Antibody Fv variants against an HPr family phosphocarrier protein

The target, an HPr family phosphocarrier protein: MVVMEGWVEVDRRWGRPGYEPTTVACIASGFVSEIVCFANGRFVNGKDAMSVMSLRVRPGTEVRIVATGPDEAAAVQAVCEVLGPQRAAADVYRQTC

The starting Fv, with heavy chain (HC) and light chain (LC) each numbered sequentially: VH: QVQLQESGPGLVKPSETLSLTCTVSGFISISDRWHWVRQAPGKGLEWLGVISRRGRTNYNTPFTSRLTISVDTSKNQFSLKLSSVTAADTAVYYCARYGPNGDYHWGQGTLVTVSS VL: EIVLTQSPDFQSVTPKEKVTITCRASQSVYIFLHWYQQKPDQSPKLLIKYASILASGIPSRFSGSGSGTDFTLTINSLEAEDAATYYCQQDNNNQYTFGQGTKLEIK

The two are predicted to dock like this:
């Protein structure tokens, strides 16, 4: 697989500790794959917290995640879990960052 | 293998609502994006809109006032309603599926003629 | 709103020759540019996804290149069955725009 993608609706807790651009960038940086996030007409490097902030997402925003590389499926899953409503995995990721 | 099949009336009177349903079979992902695309006779492809499995839609700008796309996840179906049709809406209507690996699957298309 | 402009609109070509079709986006679409083939009375068929990845079952004579705003579809040795209309399509920003199409005919 050369490219993997997923779509996620941003959780209502966005903006709280562990639900913010730095969390996304931290989790994404744990993967070898290139990770790009798309929202609000922009696409940015998902491993850069300032770039993720520039997406200006809000709770309910749909974000597209595209990963390219050897760990692309796991990368897409992890970033979608951090952004979305599947909380147990996201809580673990927040604590490790 | 993903398959899509359009269904609905092939003839619609002007000013009425064009209504089509697409049935999706095979592997379906929460990340699927389901589309309607049309092609007037002798013309190019025109994207109408998209719906997610959760029911979020985005419509091509010219159609925002007339188009409604909806999904019935229990039946793996999604529908198109285009109101106030004119002869300009005569086209082959395709449903299509965009999956998580960038694979695109198309229905066979159904001709809808808008005529008195 | 992103506009895709293909070139040429029409080309009559001899079998076994190399064919190049271009697609220019009015603003960057990153790698979200896909190529389709459509034969008369048929559904569009995906040829190239993400600018350069050959879709399943597509012959290796087809290839794609580019990123950002400038994209190219290449048929390295045209076969008679390649007579069709070719479309580029972008899906950046949850909008799905098609180019106007390029019709290829056999001389």
């Amino acid at each position: 697989m050369v490219v993997m993608e997923g779509w996620v609706e941003v959780d209502r807790r966005w903006g709280r500790p562990g639900y913010e651009p730095t969390t996304v960038a931290c989790i994404a940086s744990g993967f070898v794959s290139e990770i790009v996030c798309f929202a609000n007409g922009r696409f940015v490097n998902g491993k850069d917290a300032m770039s993720v902030m520039s997406l200006r997402v809000r709770p309910g925003t749909e974000v597209r995640i595209v990963a390219t590389g050897p760990d692309e499926a796991a990368a897409v899953q992890a970033v979608c879990e951090v952004l979305g409503p599947q909380r147990a995995a996201a809580d673990v990721y927040r604590q490790t960052c | 293998q993903v398959q899509l099949q359009e269904s609905g009336p092939g003839l619609v009177k002007p000013s009425e609502t064009l209504s089509l349903t697409c049935t999706v079979s095979g592997f379906i992902s929460i990340s699927d994006r389901w589309h309607w695309v049309r092609q007037a006779p002798g013309k190019g492809l025109e994207w109408l809109g998209v719906i997610s499995r959760r029911g979020r839609t985005n419509y091509n700008t010219p159609f925002t006032s007339r188009l409604t796309i909806s999904v019935d996840t229990s039946k793996n179906q999604f529908s198109l309603k285009l109101s106030s049709v004119t002869a300009a809406d005569t086209a082959v209507y395709y449903c299509a599926r965009y999956g998580p690996n960038g694979d695109y699957h198309w229905g066979q298309g159904t001709l809808v003629t808008v005529s008195s | 709103e992103i506009v895709l402009t293909q070139s040429p609109d029409f080309q009559s070509v001899t079998p076994k020759e190399k064919v190049t079709i271009t697609c220019r986006a009015s603003q960057s679409v990153y790698i979200f540019l896909h190529w389709y083939q459509q034969k008369p009375d048929q559904s569009p068929k995906l040829l190239i996804k993400y600018a350069s990845i050959l879709a399943s079952g597509i012959p290796s004579r087809f290839s794609g290149s580019g990123s950002g705003t400038d994209f190219t579809l290449t048929i390295n040795s045209l076969e008679a069955e390649d007579a069709a209309t070719y479309y580029c399509q972008q899906d950046n920003n949850n909008q799905y725009t098609f180019g106007q199409g390029t019709k290829l005919e056999i001389k």

All structures and binding effects here come from computation rather than measurement.

1. What LC N93H does, in essence, is leave predicted binding as it was. In CDR-L3, the asparagine rests against target G41 and hydrogen bonds to its backbone. Histidine gives this up and leans on target F38 instead, so the new contact may roughly repay the loss. The starting Fv remains the working design.

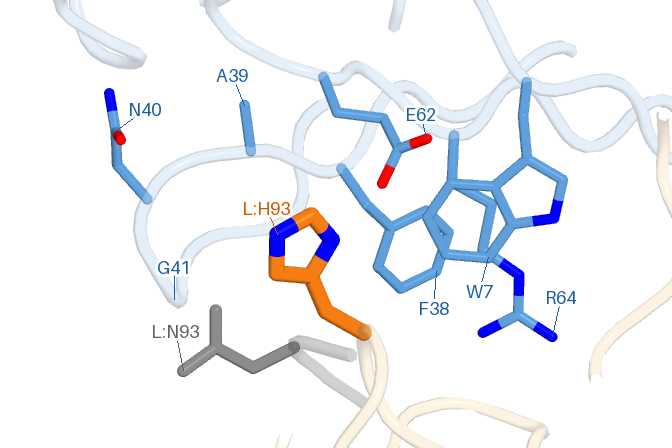
LC N93H, with the old side chain in gray, the new one in orange, and target residues including F38 and G41 in blue. Each close-up shows one of several predicted models, with close polar atoms joined by dashes; a bond that most other predictions lack is treated as absent in the text.

2. LC Y30N brings a large predicted loss in complex formation. This CDR-L1 tyrosine lies across a hydrophobic patch made of target V36, F38 and F43. The mutant cannot be placed reliably on the target, but a small, polar asparagine seems unlikely to cover that surface as a ring does. The tyrosine stays.

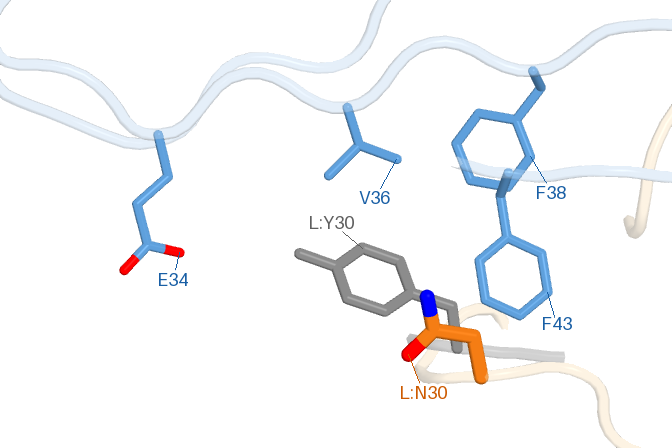
LC Y30N, shown with target E34, V36, F38 and F43.

3. For LC Y50R + LC N94Y, the computed binding verdict is unfavorable. LC Y50, in CDR-L2, touches target V3 and hydrogen bonds to target E5, while LC N94, in CDR-L3, only grazes target W7. The mutant's bound arrangement is uncertain, and the cost cannot be divided between the edits. Neither is kept.

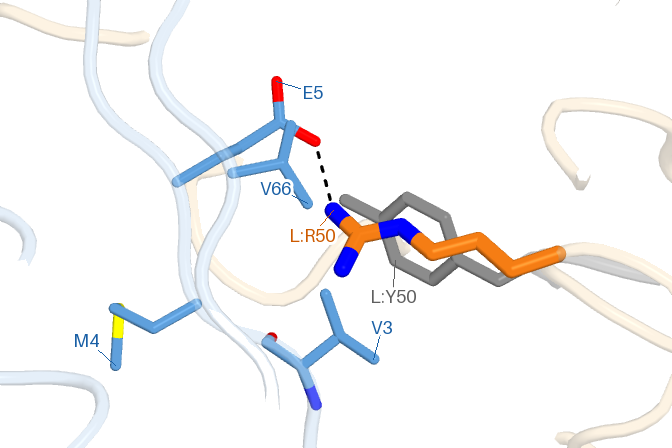
LC Y50R, shown with target V3, M4, E5 and V66.

4. With LC N92Y, predicted binding drops. The CDR-L3 asparagine only brushes target F38 and F43 in the working design. Tyrosine might seem a natural partner for those rings, yet no dependable bound structure emerges. Its rigid bulk may fit poorly, though there are no contacts to confirm this. The edit is set aside.

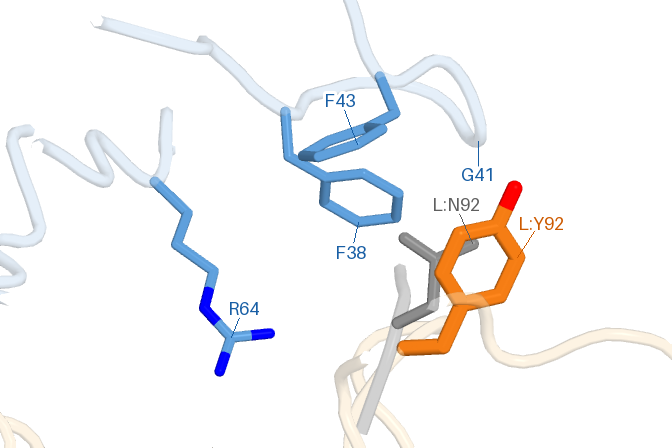
LC N92Y, shown with target F38, G41, F43 and R64.

5. What LC S28Y does is boost predicted binding. Serine at this CDR-L1 position scarcely reaches target F43, whereas tyrosine settles against it. The likely benefit is that the larger ring buries more of the hydrophobic patch already contacted by LC Y30. The edit enters the working design.

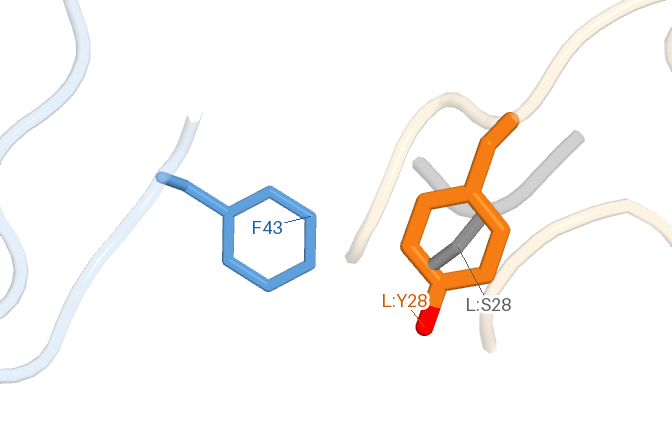
LC S28Y, shown with target F43.

6. The modelled consequence of HC R33T is a large loss of binding. The CDR-H1 arginine lies against target W7 and forms a salt bridge with target E62, using both its length and its charge. Threonine is short and neutral, so it probably does neither job, although this mutant's placement is unreliable. Arginine is retained.

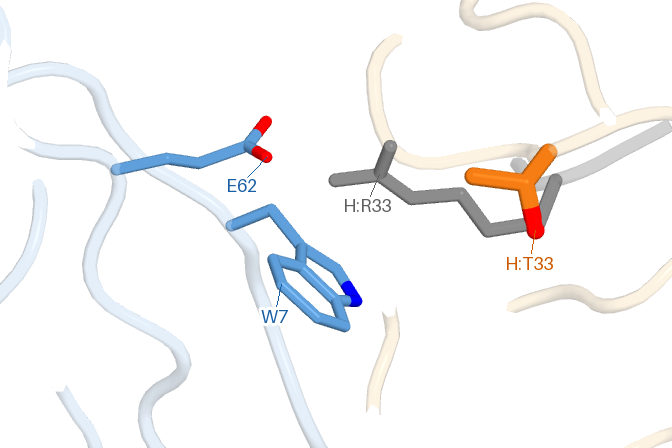
HC R33T laid onto the earlier design's pose, with target W7 and E62.

7. Looking at LC Y50H, the predicted verdict on binding is unfavorable. Histidine preserves the CDR-L2 tyrosine's contact with target V3 and its hydrogen bond to target E5, and also rests against that glutamate. The contacts therefore do not explain the decline. The working design keeps tyrosine.

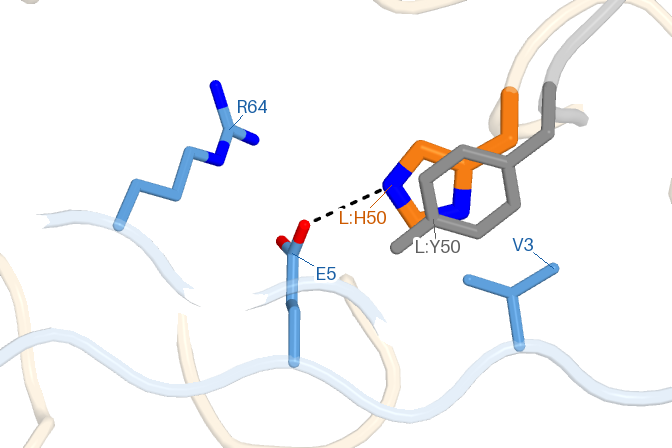
LC Y50H, shown with target V3, E5 and R64.

8. Given LC F32S, expected binding falls steeply. The CDR-L1 phenylalanine sits against target F38, R64 and V66, all on strands. No trustworthy placement is found for the mutant. A plausible reading is that serine leaves a gap where a nonpolar side chain had shielded this surface from water. The edit is dropped.

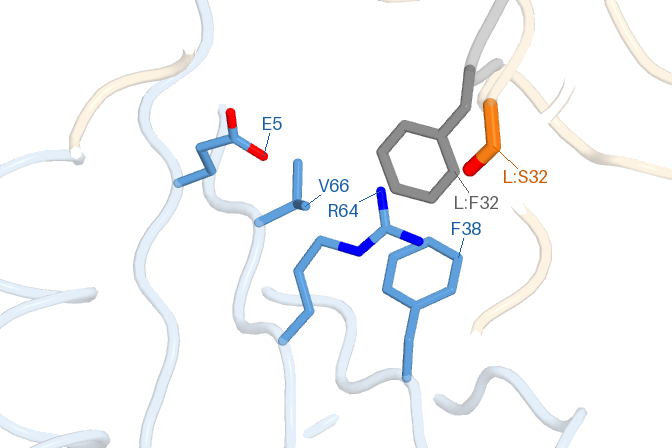
LC F32S, shown with target E5, F38, R64 and V66.

9. What HC N101R does is strengthen predicted binding greatly. The CDR-H3 asparagine contacts target M4. Arginine keeps that contact and extends to target E72, on a helix, to form a salt bridge. Pairing with this acid without sacrificing the existing packing probably accounts for the gain. The edit joins LC S28Y in the working design.

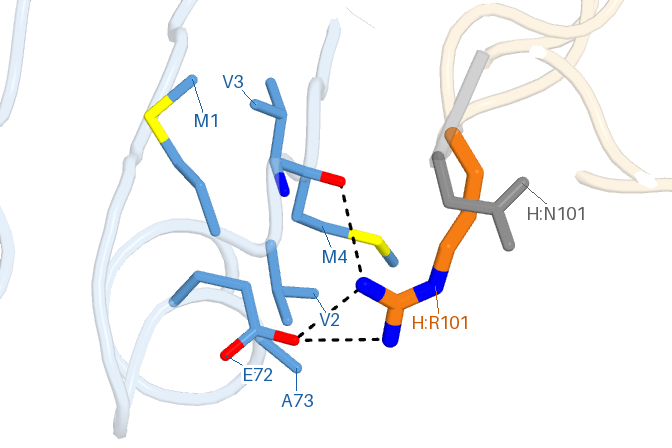
HC N101R, shown with target residues including V3, M4 and E72.

10. HC S31N + LC F32L yields a computed gain in complex formation. In CDR-H1, asparagine behaves like the serine before it, touching target G6 and W7 and hydrogen bonding to the latter's backbone. In CDR-L1, phenylalanine contacts target R64 and V66 in the current model, while leucine contacts target F38 and R64. LC Y30 also gains a hydrogen bond to target E34. The light chain may be seated better, but neither edit can be credited alone. Both are carried forward.

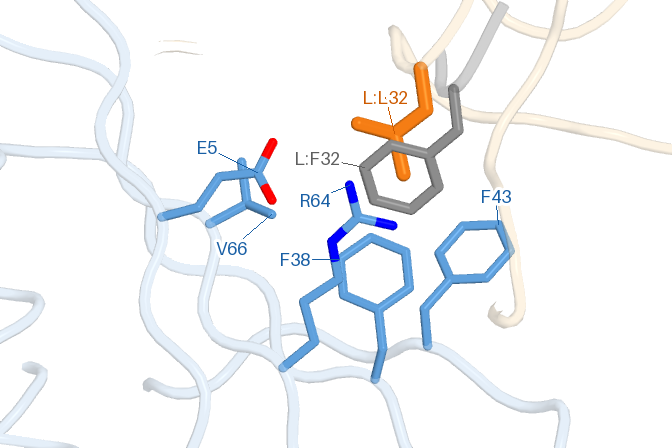
LC F32L, shown with target E5, F38, F43, R64 and V66.

11. For LC N92R, the modelled binding verdict is neutral. The CDR-L3 asparagine by now rests on target F38 and F43. Arginine keeps only the latter contact and hydrogen bonds to the backbone of target G41, while LC N93 loses its own bond to that backbone and LC N94 comes against target W7. These exchanges appear to cancel, and the working design is unchanged.

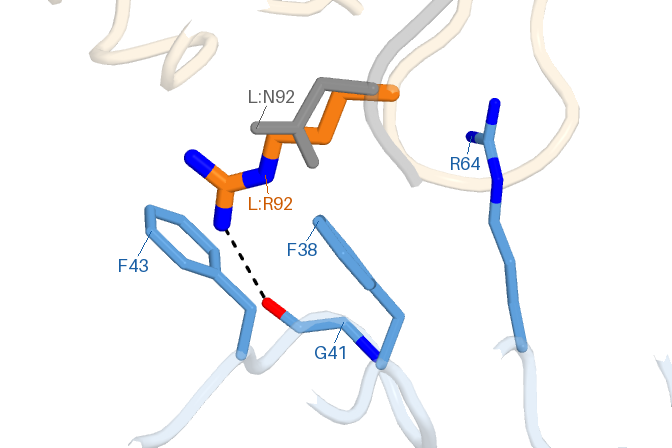
LC N92R, shown with target F38, G41, F43 and R64.

12. With LC L32S, predicted binding drops sharply. Leucine fits against target F38 and R64, which serine hardly reaches. LC Y30 also loses contact with target F38, and HC R101 loses a hydrogen bond to the backbone of target V3, although LC I53 now touches that valine. Together with mutant 8, this suggests that the position needs hydrophobic bulk, perhaps partly to support other contacts. Leucine stays.

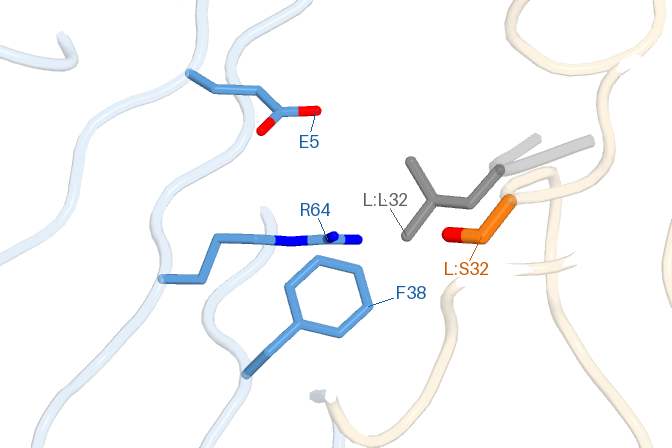
LC L32S, shown with target E5, F38 and R64.

13. What LC I31S + LC N94F does is greatly reduce modelled binding. LC I31, in CDR-L1, only skims target V3 and T68, and its replacement skims target E34. LC N94 has no persistent contact, but phenylalanine there meets target F38, A39 and G41. The binder also shifts: HC R54 gains a salt bridge with target E62, and LC I2 and LC V29 reach target F43. Meanwhile HC N31 loses its contact with target G6 and its bond to the backbone of target W7, and HC R56 loses its bond to the backbone of target G60. The shift seems to cost more than the new contacts return. Either edit could be responsible, and neither is kept.

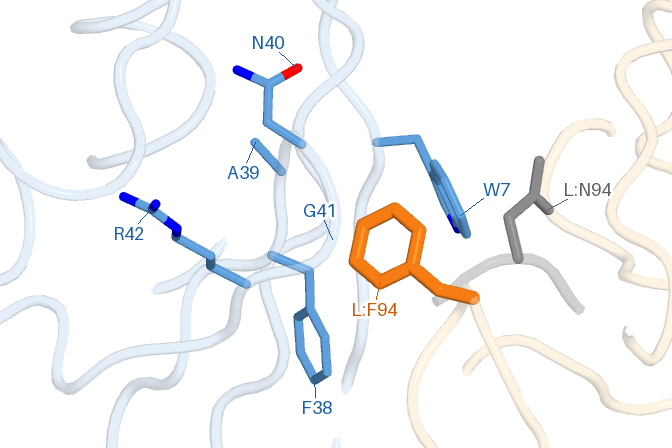
LC N94F, shown with target residues including W7, F38, A39 and G41.

14. The predicted consequence of HC R56S + LC L32F is a loss of binding. The CDR-H2 arginine lies against target E9 and E62, forms salt bridges with both, and hydrogen bonds to the backbone of target G60. Serine retains only a faint touch on target E62. The restored LC phenylalanine keeps leucine's partners and adds target V66. Removing the arginine is the more obvious suspect, though this pair cannot establish it. Both edits are discarded.

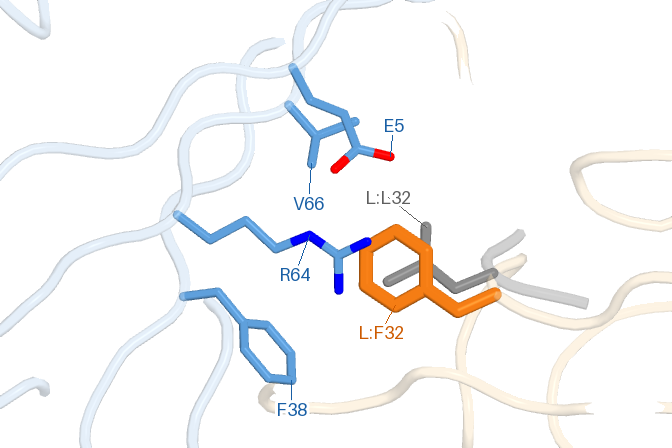
LC L32F, shown with target E5, F38, R64 and V66.

15. Looking at HC R56Y + HC R101I, the computed binding verdict is strongly unfavorable. Tyrosine hydrogen bonds to target E9 and touches target E62, but cannot replace the salt bridges. Isoleucine still contacts target M4, but lacks the salt bridge to target E72 and the bond to the backbone of target V3. LC I53 also parts from target M1. Losing positive charge at both acidic sites is the likely cause, with each edit's share unknown. Both arginines stay.

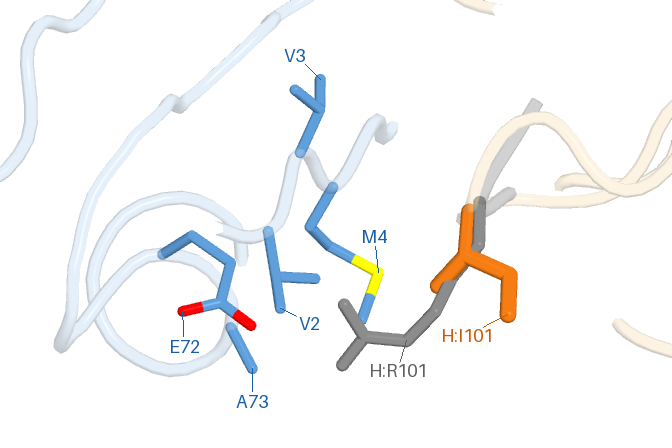
HC R101I, shown with target V2, V3, M4, E72 and A73.

16. Given HC R33V, predicted binding falls a long way. Valine cannot form arginine's salt bridge with target E62 and makes only glancing contact with target W7. Like threonine in mutant 6, it is short and branches near the backbone, so its hydrophobic surface probably sits too far from the tryptophan to help. The edit is not adopted.

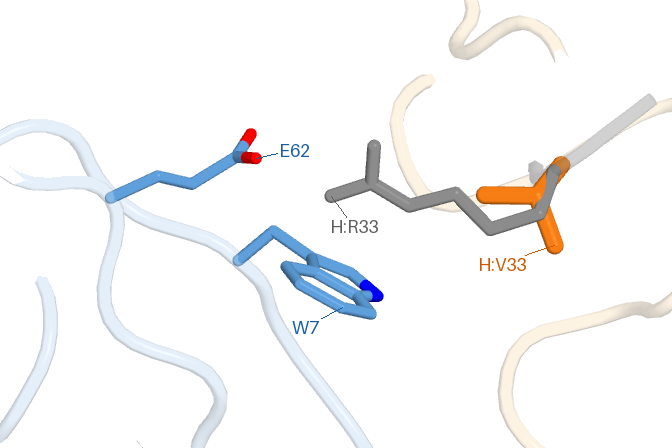
HC R33V, shown with target W7 and E62.

17. What HC P100S does is leave expected binding about level. Both proline and serine at this CDR-H3 position touch target M4 and make a backbone-to-backbone hydrogen bond with target E5. Serine adds a side-chain bond to the same backbone without evident benefit, perhaps because the loop also loses proline's rigidity. The working design keeps proline.

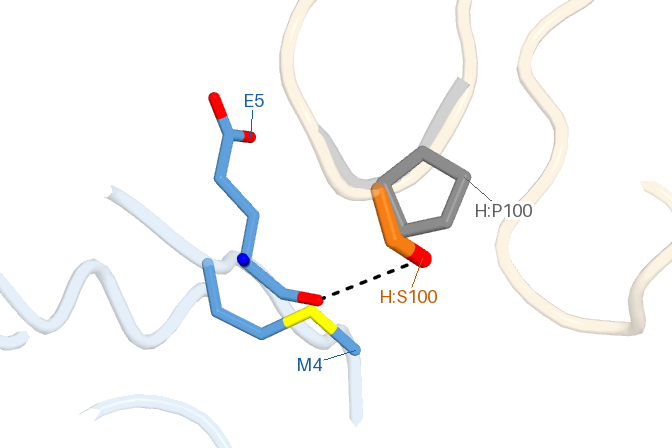
HC P100S, shown with target M4 and E5.

18. HC R33M brings a predicted loss in complex formation. Methionine preserves arginine's packing against target W7 but forfeits the salt bridge with target E62. The setback is milder than with threonine or valine, which suggests that a long side chain supplies part of this position's value and positive charge supplies more. Arginine remains.

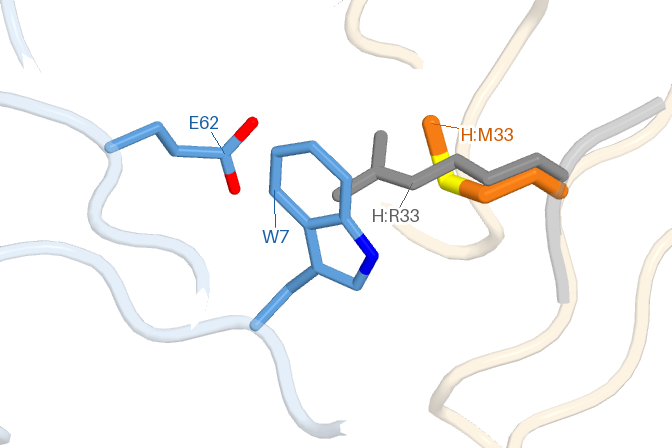
HC R33M, shown with target W7 and E62.

The best design overall carries HC S31N + HC N101R + LC S28Y + LC F32L. It is predicted to bind far better than the starting Fv, and its interface is modelled with confidence.

Its sequence: VH: QVQLQESGPGLVKPSETLSLTCTVSGFISINDRWHWVRQAPGKGLEWLGVISRRGRTNYNTPFTSRLTISVDTSKNQFSLKLSSVTAADTAVYYCARYGPRGDYHWGQGTLVTVSS VL: EIVLTQSPDFQSVTPKEKVTITCRASQYVYILLHWYQQKPDQSPKLLIKYASILASGIPSRFSGSGSGTDFTLTINSLEAEDAATYYCQQDNNNQYTFGQGTKLEIK

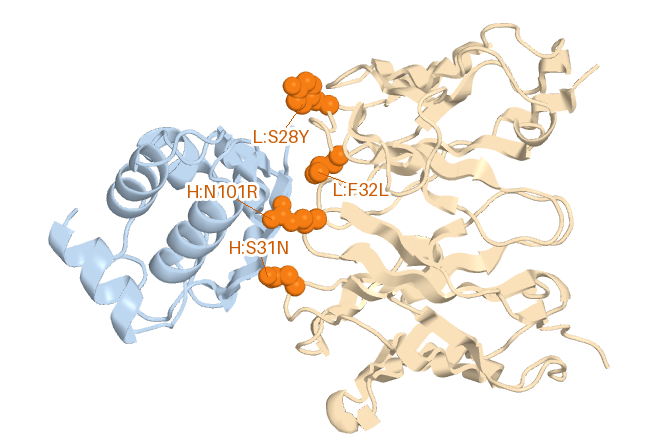
The whole final complex, with the target in pale blue, the binder in pale orange, and side chains that differ from the start as orange spheres.

On the heavy chain, the predictions favor long, positively charged side chains facing the target's glutamates. HC R33 pairs with target E62 while covering target W7, and HC R101 reaches target E72 while touching target M4. HC R56 bridges target E9 and E62, although the evidence for it comes only from paired edits. HC N31 and HC P100 bond to the target's backbone, and serine serves about as well as that proline.

On the light chain, the predictions favor hydrophobic cover for the strand surface around target V36, F38 and F43: tyrosines at LC 28 and LC 30, and a substantial nonpolar residue such as leucine or phenylalanine at LC 32. Tyrosine is also preferred at LC 50, beside target V3 and E5. CDR-L3 allows some variation, accepting arginine at LC 92 or histidine at LC 93 without clear gain.

The predictions argue against small polar residues at LC 30 or LC 32, neutral replacements for HC R33, R56 or R101, and tyrosine at LC 92. Aromatics at LC 94 also deserve caution, though they appear only alongside other edits. Added contacts are most clearly favored when they leave the existing packing, salt bridges and backbone hydrogen bonds in place.